Fitting a nanobody to a bacterial DUF4242 protein

The starting design is a nanobody of 118 residues, modelled against a bacterial DUF4242 domain-containing protein with all three of its binding loops engaged. Every structure and every effect on binding described here is a prediction made by computation, not a measurement. Residues are numbered sequentially along each chain, without an antibody numbering scheme.

Target sequence: MPTYVIEREINGIGDSSAEQLKAISQSSCNVLNKFGSDIKWNHSYVTGDKIYCVYDAPSEELIREHARQGGFPANSISKVASIISPATAE

Starting binder sequence: EVQLVESGGGVVQPGGSLRLSCAASGFTLSLVIMAWYRQAAGIERELIASIYPGGGTYYVDSVKGRFTISRDNSENTMYLQMNSLRAEDTGLYYCARFGSPSDPGLYWGQGTLVTVSS

Computed backbone of the complex, before any changes:
Amino acid sequence: MPTYVIEREINGIGDSSAEQLKAISQSSCNVLNKFGSDIKWNHSYVTGDKIYCVYDAPSEELIREHARQGGFPANSISKVASIISPATAE
Amino acid sequence: EVQLVESGGGVVQPGGSLRLSCAASGFTLSLVIMAWYRQAAGIERELIASIYPGGGTYYVDSVKGRFTISRDNSENTMYLQMNSLRAEDTGLYYCARFGSPSDPGLYWGQGTLVTVSS
């Protein structure tokens, strides 16, 4: 199943406390339950004004539908072609 | 019981301003994701702005710079300040509460009508 990186522009999100991020994560999980095994949330990176979400899903369209139902922005959706690291250089 | 009551809609000329209110009861507004949606005639509701527990905000491009979402936690009320209104901003405005662990449901208010007439 393909992996995608979704960029979500949420001004000031990086100032969120651990409890506030917990609440946001719980809301995300509530929406994901409606999609069952069709979408898998791997993790997200929370930066100052943007969240980078890493999802496995069968298509970009299902990711956009998830975003619509959850009220999360999906400003950019990029299909992962490959993953590289220092291990790739060995 | 979760209740959301919108107010502040009305008729305004292009370039004018309105402030919408969403009074919330049955939950703590600052602990959930809250949003404003807009519905024009014959079209599905569209997300226009949201506010996150930490105060983070999102706006769709068509309202960015003109609309400001905010909240007053002491009054458990969310606001939408709408400036530089345009005819295309006409519609029924809804507040929405996204789910929490103890109550996963999406809740809507009844809506408040905004008419921007030339």

In the binder's CDR2, Tyr52 lies in a hydrophobic patch formed by target Ile10, Ile13, Ile24 and Phe72. Beside it, Pro53 rests on target Gln20 and Ile24, Thr57 makes a backbone-to-backbone hydrogen bond with target Asn11, and Tyr58 covers target Pro73. Ile33 of CDR1 also meets target Phe72, and framework Leu47 meets target Gly71. In CDR3, Phe98 lies against target Gly70 and Gly71, Pro101 against target Gln26, and Pro104 against target Asn30, which also hydrogen-bonds to the backbone of binder Ser100.

Each variant mutates the binder and is compared with the working design, the best found so far, which at first is the starting design.

The first variant combines p.Tyr52Val with p.Gly99Arg, and the modelled interface deteriorates sharply. Valine has much less reach into the hydrophobic patch than tyrosine, while arginine adds bulk where glycine only grazes target Ser27 and Asn30. The variant has no reliable pose, so either explanation is an inference.

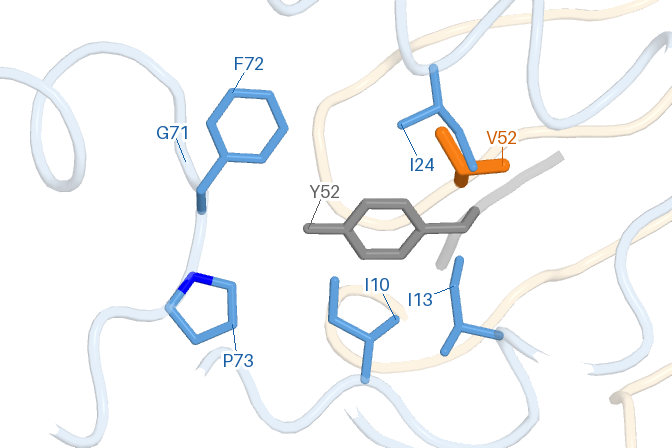
Binder p.Tyr52Val near target Ile10, Ile13, Ile24 and Phe72, with the old side chain gray, the new one orange and target residues blue. Throughout, dashed lines are the polar contacts of just the one model drawn; a bond that most other predictions lack is treated as absent in the text.

Pairing p.Tyr52Asn with p.Gly56Leu is expected to hurt greatly. A small polar amide replaces the ring among the target's isoleucines, and leucine may crowd the target loop from Ile10 to Ile13, which glycine merely skims. The new contacts cannot be placed with confidence.

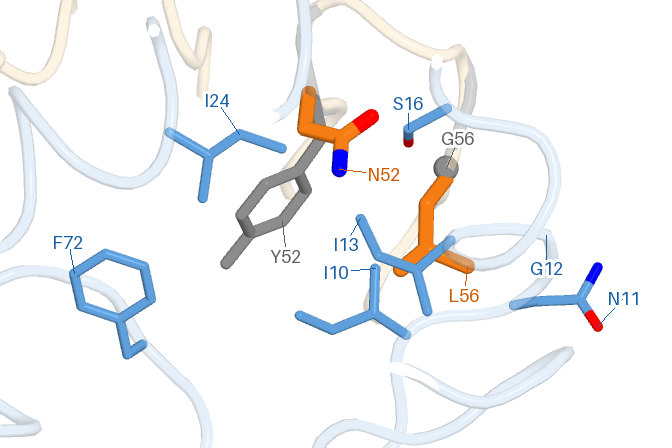
Binder p.Tyr52Asn and p.Gly56Leu laid onto the working design's pose, beside target Ile10 to Ile13, Ile24 and Phe72.

With p.Ile33Val and p.Gly56Thr, the modelled interface deteriorates. Valine shortens the side chain that meets target Phe72, and threonine puts a branch next to the target's Asn11 loop. The pose becomes uncertain, perhaps through looser packing at one site or crowding at the other.

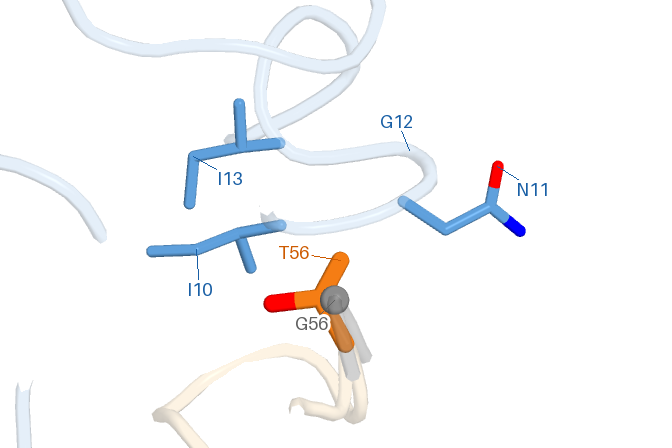
Binder p.Gly56Thr beside target Ile10, Asn11, Gly12 and Ile13.

The mutations p.Tyr52Gln and p.Pro53Glu make the modelled interface deteriorate severely. Both original residues lie against target Ile24, whose hydrocarbon surface offers an amide or carboxylate nothing in exchange for lost water. Removing proline may also loosen CDR2, and no dependable pose emerges.

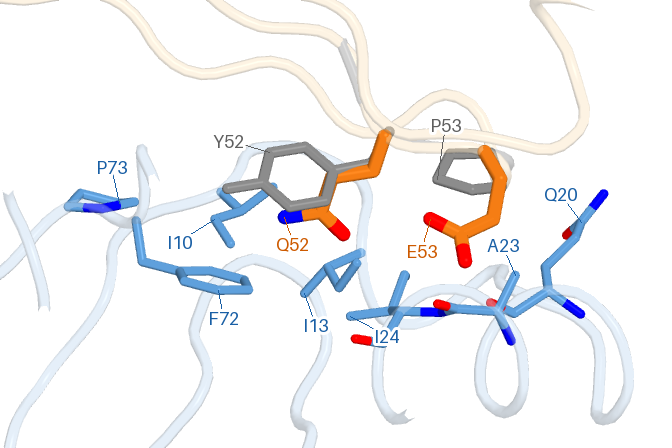
Binder p.Tyr52Gln and p.Pro53Glu laid onto the working design's pose, near target Ile10, Gln20, Ile24 and Phe72.

A variant carrying p.Ser50Thr and p.Pro53Val is expected to hurt badly. Ser50 hardly reaches target Gly71, whereas Pro53 fits against target Gln20 and Ile24. Valine keeps the hydrophobic character, so proline's shape or rigidity may matter, although with the pose unresolved the threonine could equally be responsible.

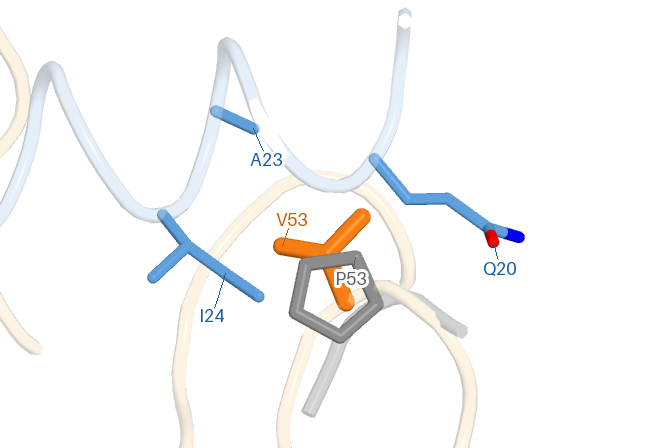
Binder p.Pro53Val beside target Gln20, Ala23 and Ile24.

When p.Tyr52Arg accompanies p.Tyr58Trp, the modelled interface deteriorates greatly. Arginine would bring a charge into the hydrophobic patch, and tryptophan would have to fit a larger ring over target Pro73. Either could explain why the binder finds no convincing placement.

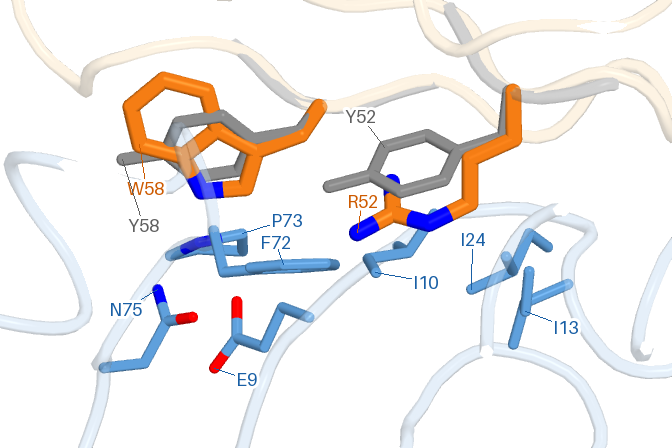
Binder p.Tyr52Arg and p.Tyr58Trp laid onto the working design's pose, near target Ile10, Ile24, Phe72 and Pro73.

Together, p.Gly56Lys and p.Pro101Tyr are expected to hurt severely. Lysine adds a long charged chain beside the target's Asn11 loop, while tyrosine replaces a compact, rigid contact with target Gln26. Excess bulk is a plausible cause, but there is no firm pose to confirm it.

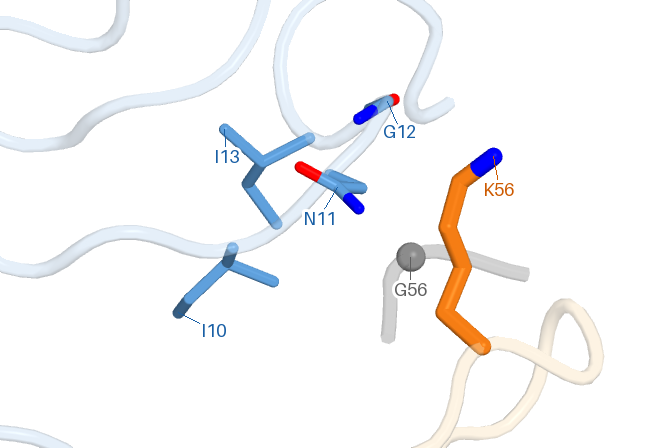
Binder p.Gly56Lys beside target Ile10, Asn11, Gly12 and Ile13.

The next variant has p.Tyr58Asp and p.Ser100Gly, and its modelled interface deteriorates sharply. Aspartate gives up the ring that covers target Pro73 and may be repelled by nearby target Glu9. Glycine could in principle keep serine's backbone bond to target Asn30, but the pose is too uncertain to tell.

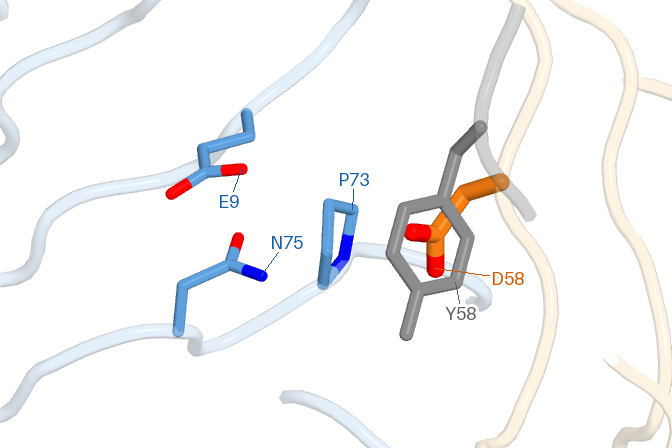
Binder p.Tyr58Asp near target Glu9, Pro73 and Asn75.

Combining p.Tyr52Asn with p.Phe98Tyr is expected to hurt a great deal. The hydrophobic patch again loses its aromatic partner, and the ring against target Gly70 and Gly71 gains a hydroxyl that may be hard to accommodate. No trustworthy pose shows how either change settles.

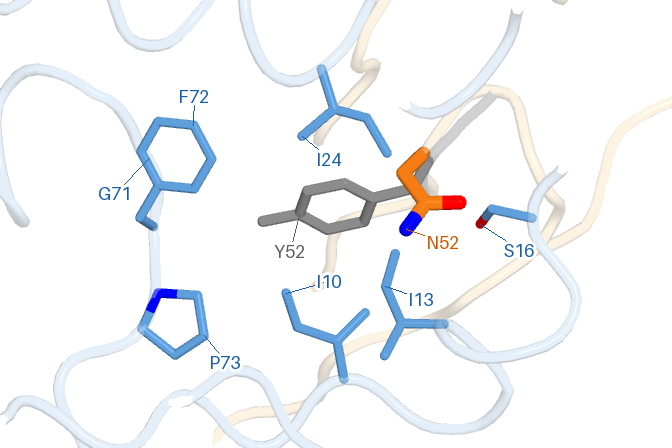
Binder p.Tyr52Asn laid onto the working design's pose, among target Ile10, Ile13, Ile24 and Phe72.

Under p.Tyr52Gln and p.Gly99Asn, the modelled interface deteriorates steeply. Glutamine probably cannot reproduce tyrosine's broad packing, and asparagine may constrain CDR3 where glycine brushes target Ser27 and Asn30. The binder's position is left undetermined.

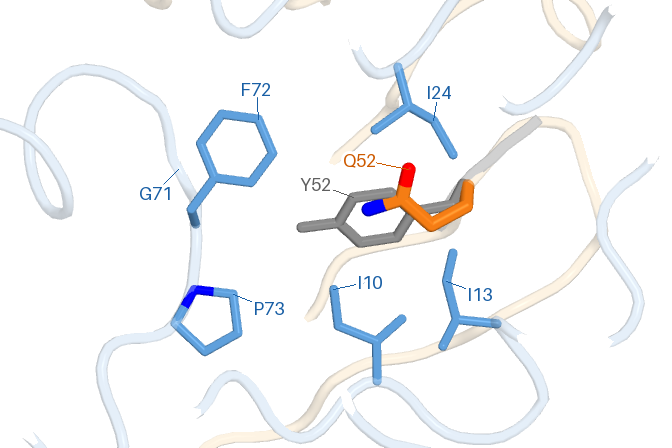
Binder p.Tyr52Gln laid onto the working design's pose, among target Ile10, Ile13, Ile24 and Phe72.

The pair p.Gly54Ser and p.Pro101Thr is expected to hurt. Gly54 makes only glancing contact with target Ser16 and Gln20, and Pro101 rests on target Gln26. Glycine and proline both have unusual backbone preferences, so altered loop shapes may account for the loss of a clear pose.

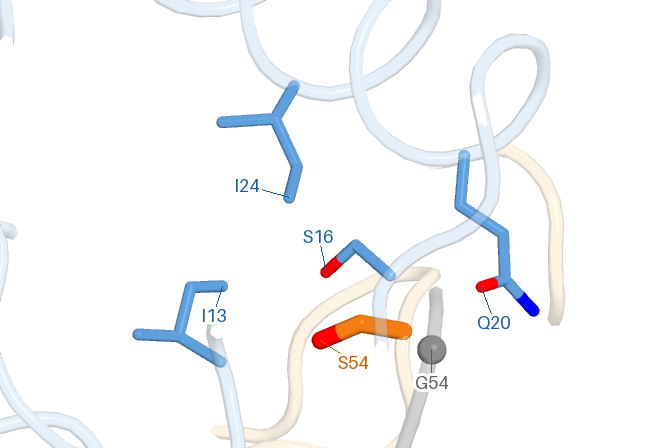
Binder p.Gly54Ser near target Ile13, Ser16, Gln20 and Ile24.

With p.Leu31Phe and p.Tyr58Leu, the modelled interface deteriorates severely. Phenylalanine enlarges a side chain that just reaches target Ala23, and leucine removes the flat face over target Pro73. Aromatic rings stack well on proline, which may explain the result, though the new arrangement cannot be reliably predicted.

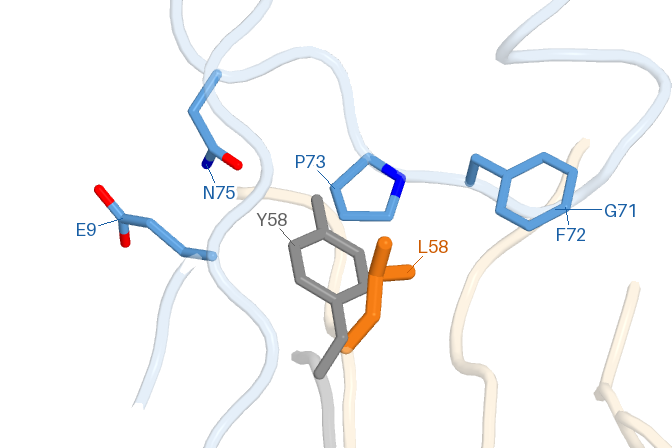
Binder p.Tyr58Leu near target Glu9, Phe72, Pro73 and Asn75.

When p.Gly56Ala accompanies p.Ser100Gly, the modelled interface improves. Alanine packs against target Gly12 and Ile13, where glycine only skimmed the loop. Gly100 loses the backbone bond to target Asn30, while binder Tyr37 gains a hydrogen bond to the backbone of target Gly71. A methyl group may fill a space too small for leucine, threonine or lysine, although none of these was tested alone. Both mutations enter the working design.

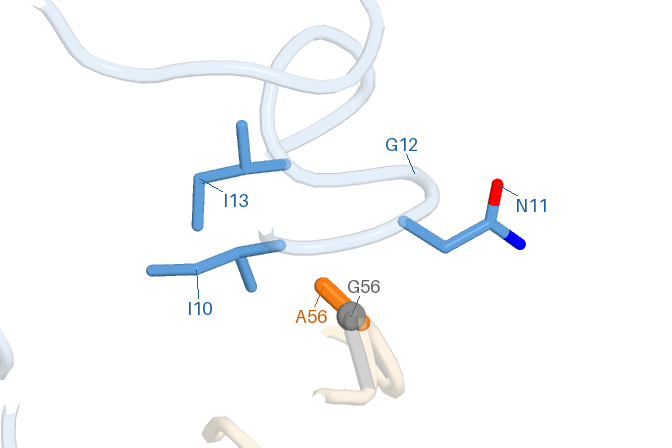
Binder p.Gly56Ala beside target Ile10, Asn11, Gly12 and Ile13.

On this background, p.Tyr52Phe with p.Leu106Phe is expected to hurt greatly. Phe52 retains tyrosine's packing with target Ile10, Ile24 and Phe72, and Phe106 leans on target Lys34, where leucine only grazed target Lys34 and Gln69. These contacts do not explain the loss.

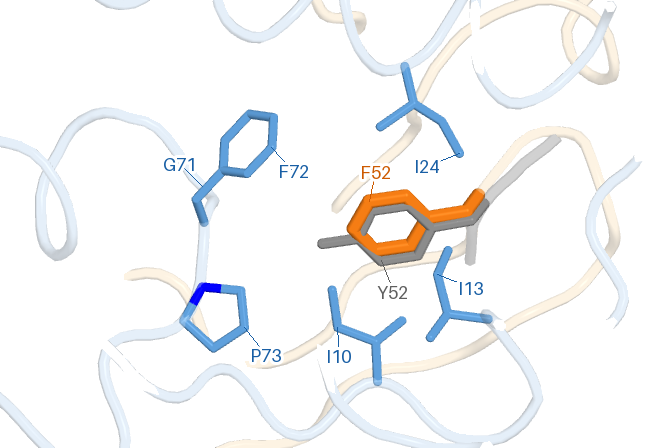
Binder p.Tyr52Phe among target Ile10, Ile24, Gly71 and Phe72.

Joining p.Tyr52Phe to p.Pro104Asp makes the modelled interface deteriorate sharply. Aspartate replaces the proline lying on target Asn30, and this time no secure pose is found. The missing hydroxyl at position 52 is common to this variant and the previous one, suggesting that the ring alone may not suffice.

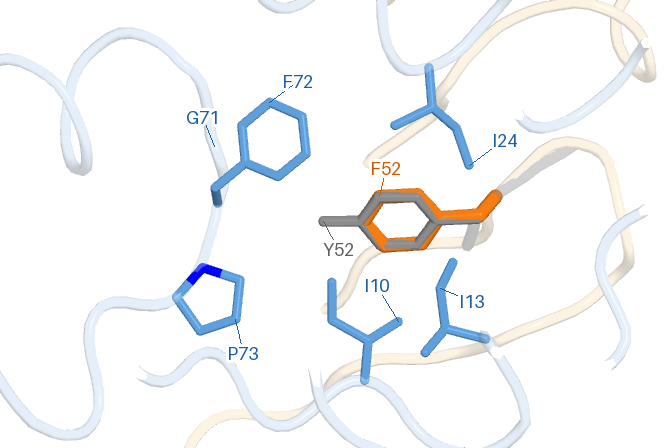
Binder p.Tyr52Phe near target Ile10, Ile13, Ile24 and Phe72.

The mutations p.Gly55Asn and p.Leu106Phe leave the modelled interface about as good as before. Position 55 has no steady target contact with either residue, and Phe106 only brushes target Gln69. Binder Tyr37 gains a hydrogen bond to the backbone of target Arg68, as do binder Ser50 and Tyr52 to that of target Gly71, but Ala56 loses its packing with target Gly12. Phe106 thus appears tolerable, which points to p.Tyr52Phe as the likelier problem in their earlier pairing. The working design is unchanged.

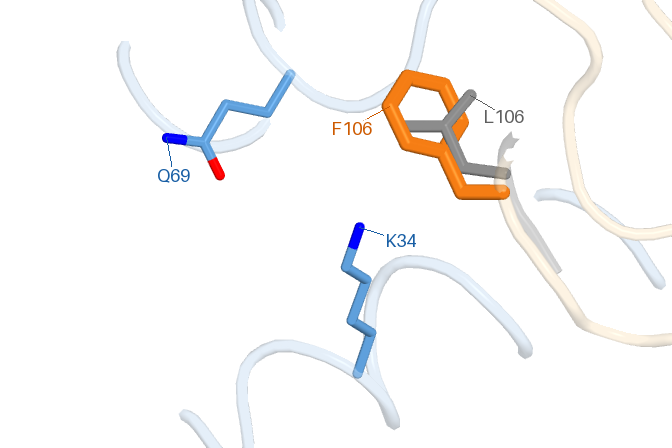
Binder p.Leu106Phe near target Lys34 and Gln69.

A variant carrying p.Thr57Lys and p.Leu106Phe is expected to help. Lys57 keeps the bond to target Asn11, which uses only backbone atoms, and position 106 trades faint contact with target Lys34 and Gln69 for faint contact with target Gly70. Binder Phe98 gains packing with target Phe72 and loses it with target Gly70, while binder Tyr37 loses its bond to target Gly71. The contacts offer no clear reason for the gain, and neither mutation can take sole credit. Both are carried forward.

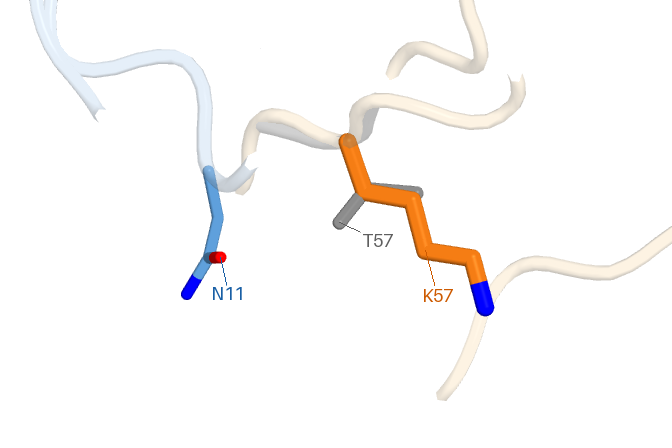
Binder p.Thr57Lys beside target Asn11.

With p.Ser30Glu and p.Gly99Glu, the modelled interface improves. Binder position 30 makes no steady target contact before or after. Glu99 keeps the backbone hydrogen bond to target Ser27 that glycine makes in the working design, and adds packing against target Val31 and a salt bridge with target Lys34. Glutamate suits this helix because its methylene groups can cover valine while its carboxylate reaches lysine, making it the likelier contributor, though it is not tested alone. Elsewhere, binder Leu31 and Pro101 settle onto target Ala23, and Gly100 restores the backbone bond to target Asn30. Binder Leu47, Tyr52 and Phe98 lose packing with target Gly71, Ile13 and Phe72, respectively. Both mutations join the working design.

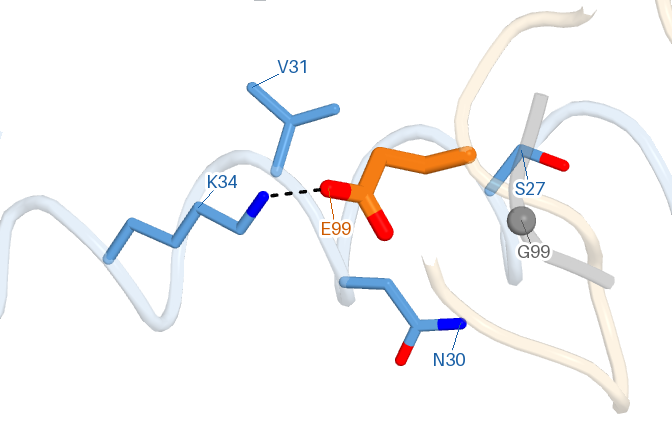
Binder p.Gly99Glu beside target Ser27, Asn30, Val31 and Lys34.

Pairing p.Tyr52Asn with p.Gly100Arg is expected to hurt severely. Asparagine removes the ring from target Ile10 and Ile24, and arginine may crowd the place where the binder's backbone bonds to target Asn30. The variant has no credible pose, and neither mutation is kept.

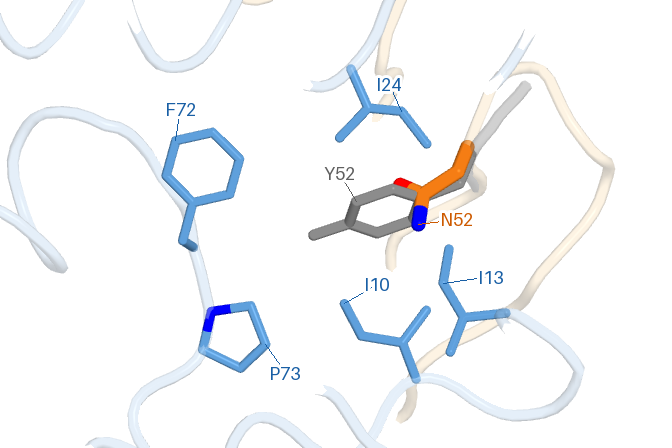
Binder p.Tyr52Asn laid onto the working design's pose, near target Ile10, Ile13, Ile24 and Phe72.

The best design overall carries p.Ser30Glu, p.Gly56Ala, p.Thr57Lys, p.Gly99Glu, p.Ser100Gly and p.Leu106Phe. Its interface is modelled with confidence and is predicted to be far better than that of the starting design.

Final binder sequence: EVQLVESGGGVVQPGGSLRLSCAASGFTLELVIMAWYRQAAGIERELIASIYPGGAKYYVDSVKGRFTISRDNSENTMYLQMNSLRAEDTGLYYCARFEGPSDPGFYWGQGTLVTVSS

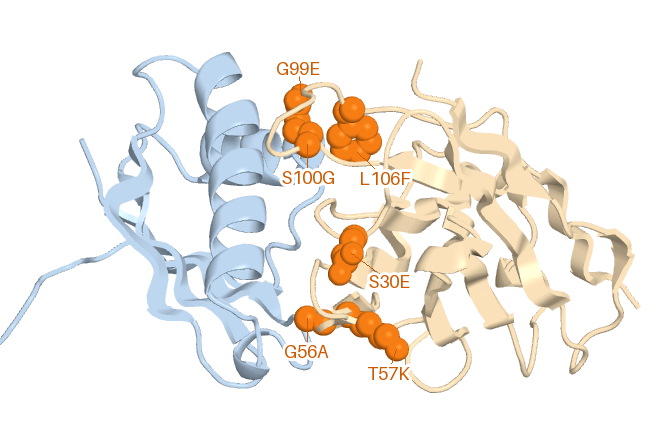
The whole final complex, with the target pale blue, the binder pale orange and side chains that differ from the start as orange spheres.

The predictions favor a binder that keeps its hydrophobic centre: Tyr52 against target Ile10 and Ile24, Pro53 against target Gln20 and Ile24, and Phe98, Ile33 and Tyr58 along target Gly71, Phe72 and Pro73. Around it, they favor a small side chain such as alanine at binder position 56, a backbone bond from position 57 to target Asn11, which both threonine and lysine supply, and glutamate at position 99 reaching target Val31 and Lys34. Compact Gly100 and Pro101 hold the binder's backbone against target Asn30. At the edge, framework Lys64 forms a salt bridge with target Glu9, although binder Asp61 places a like charge close by.

The predictions most consistently disfavor replacing binder Tyr52, whether with an aliphatic, polar or charged residue or even phenylalanine. They also argue against bulk at position 56, substitutes for Tyr58, and removal of the binder's prolines at 53, 101 and 104, with the caution that every mutation came with a partner. What they favor for this target is to preserve the aromatic and proline contacts and add closely fitting side chains beside them.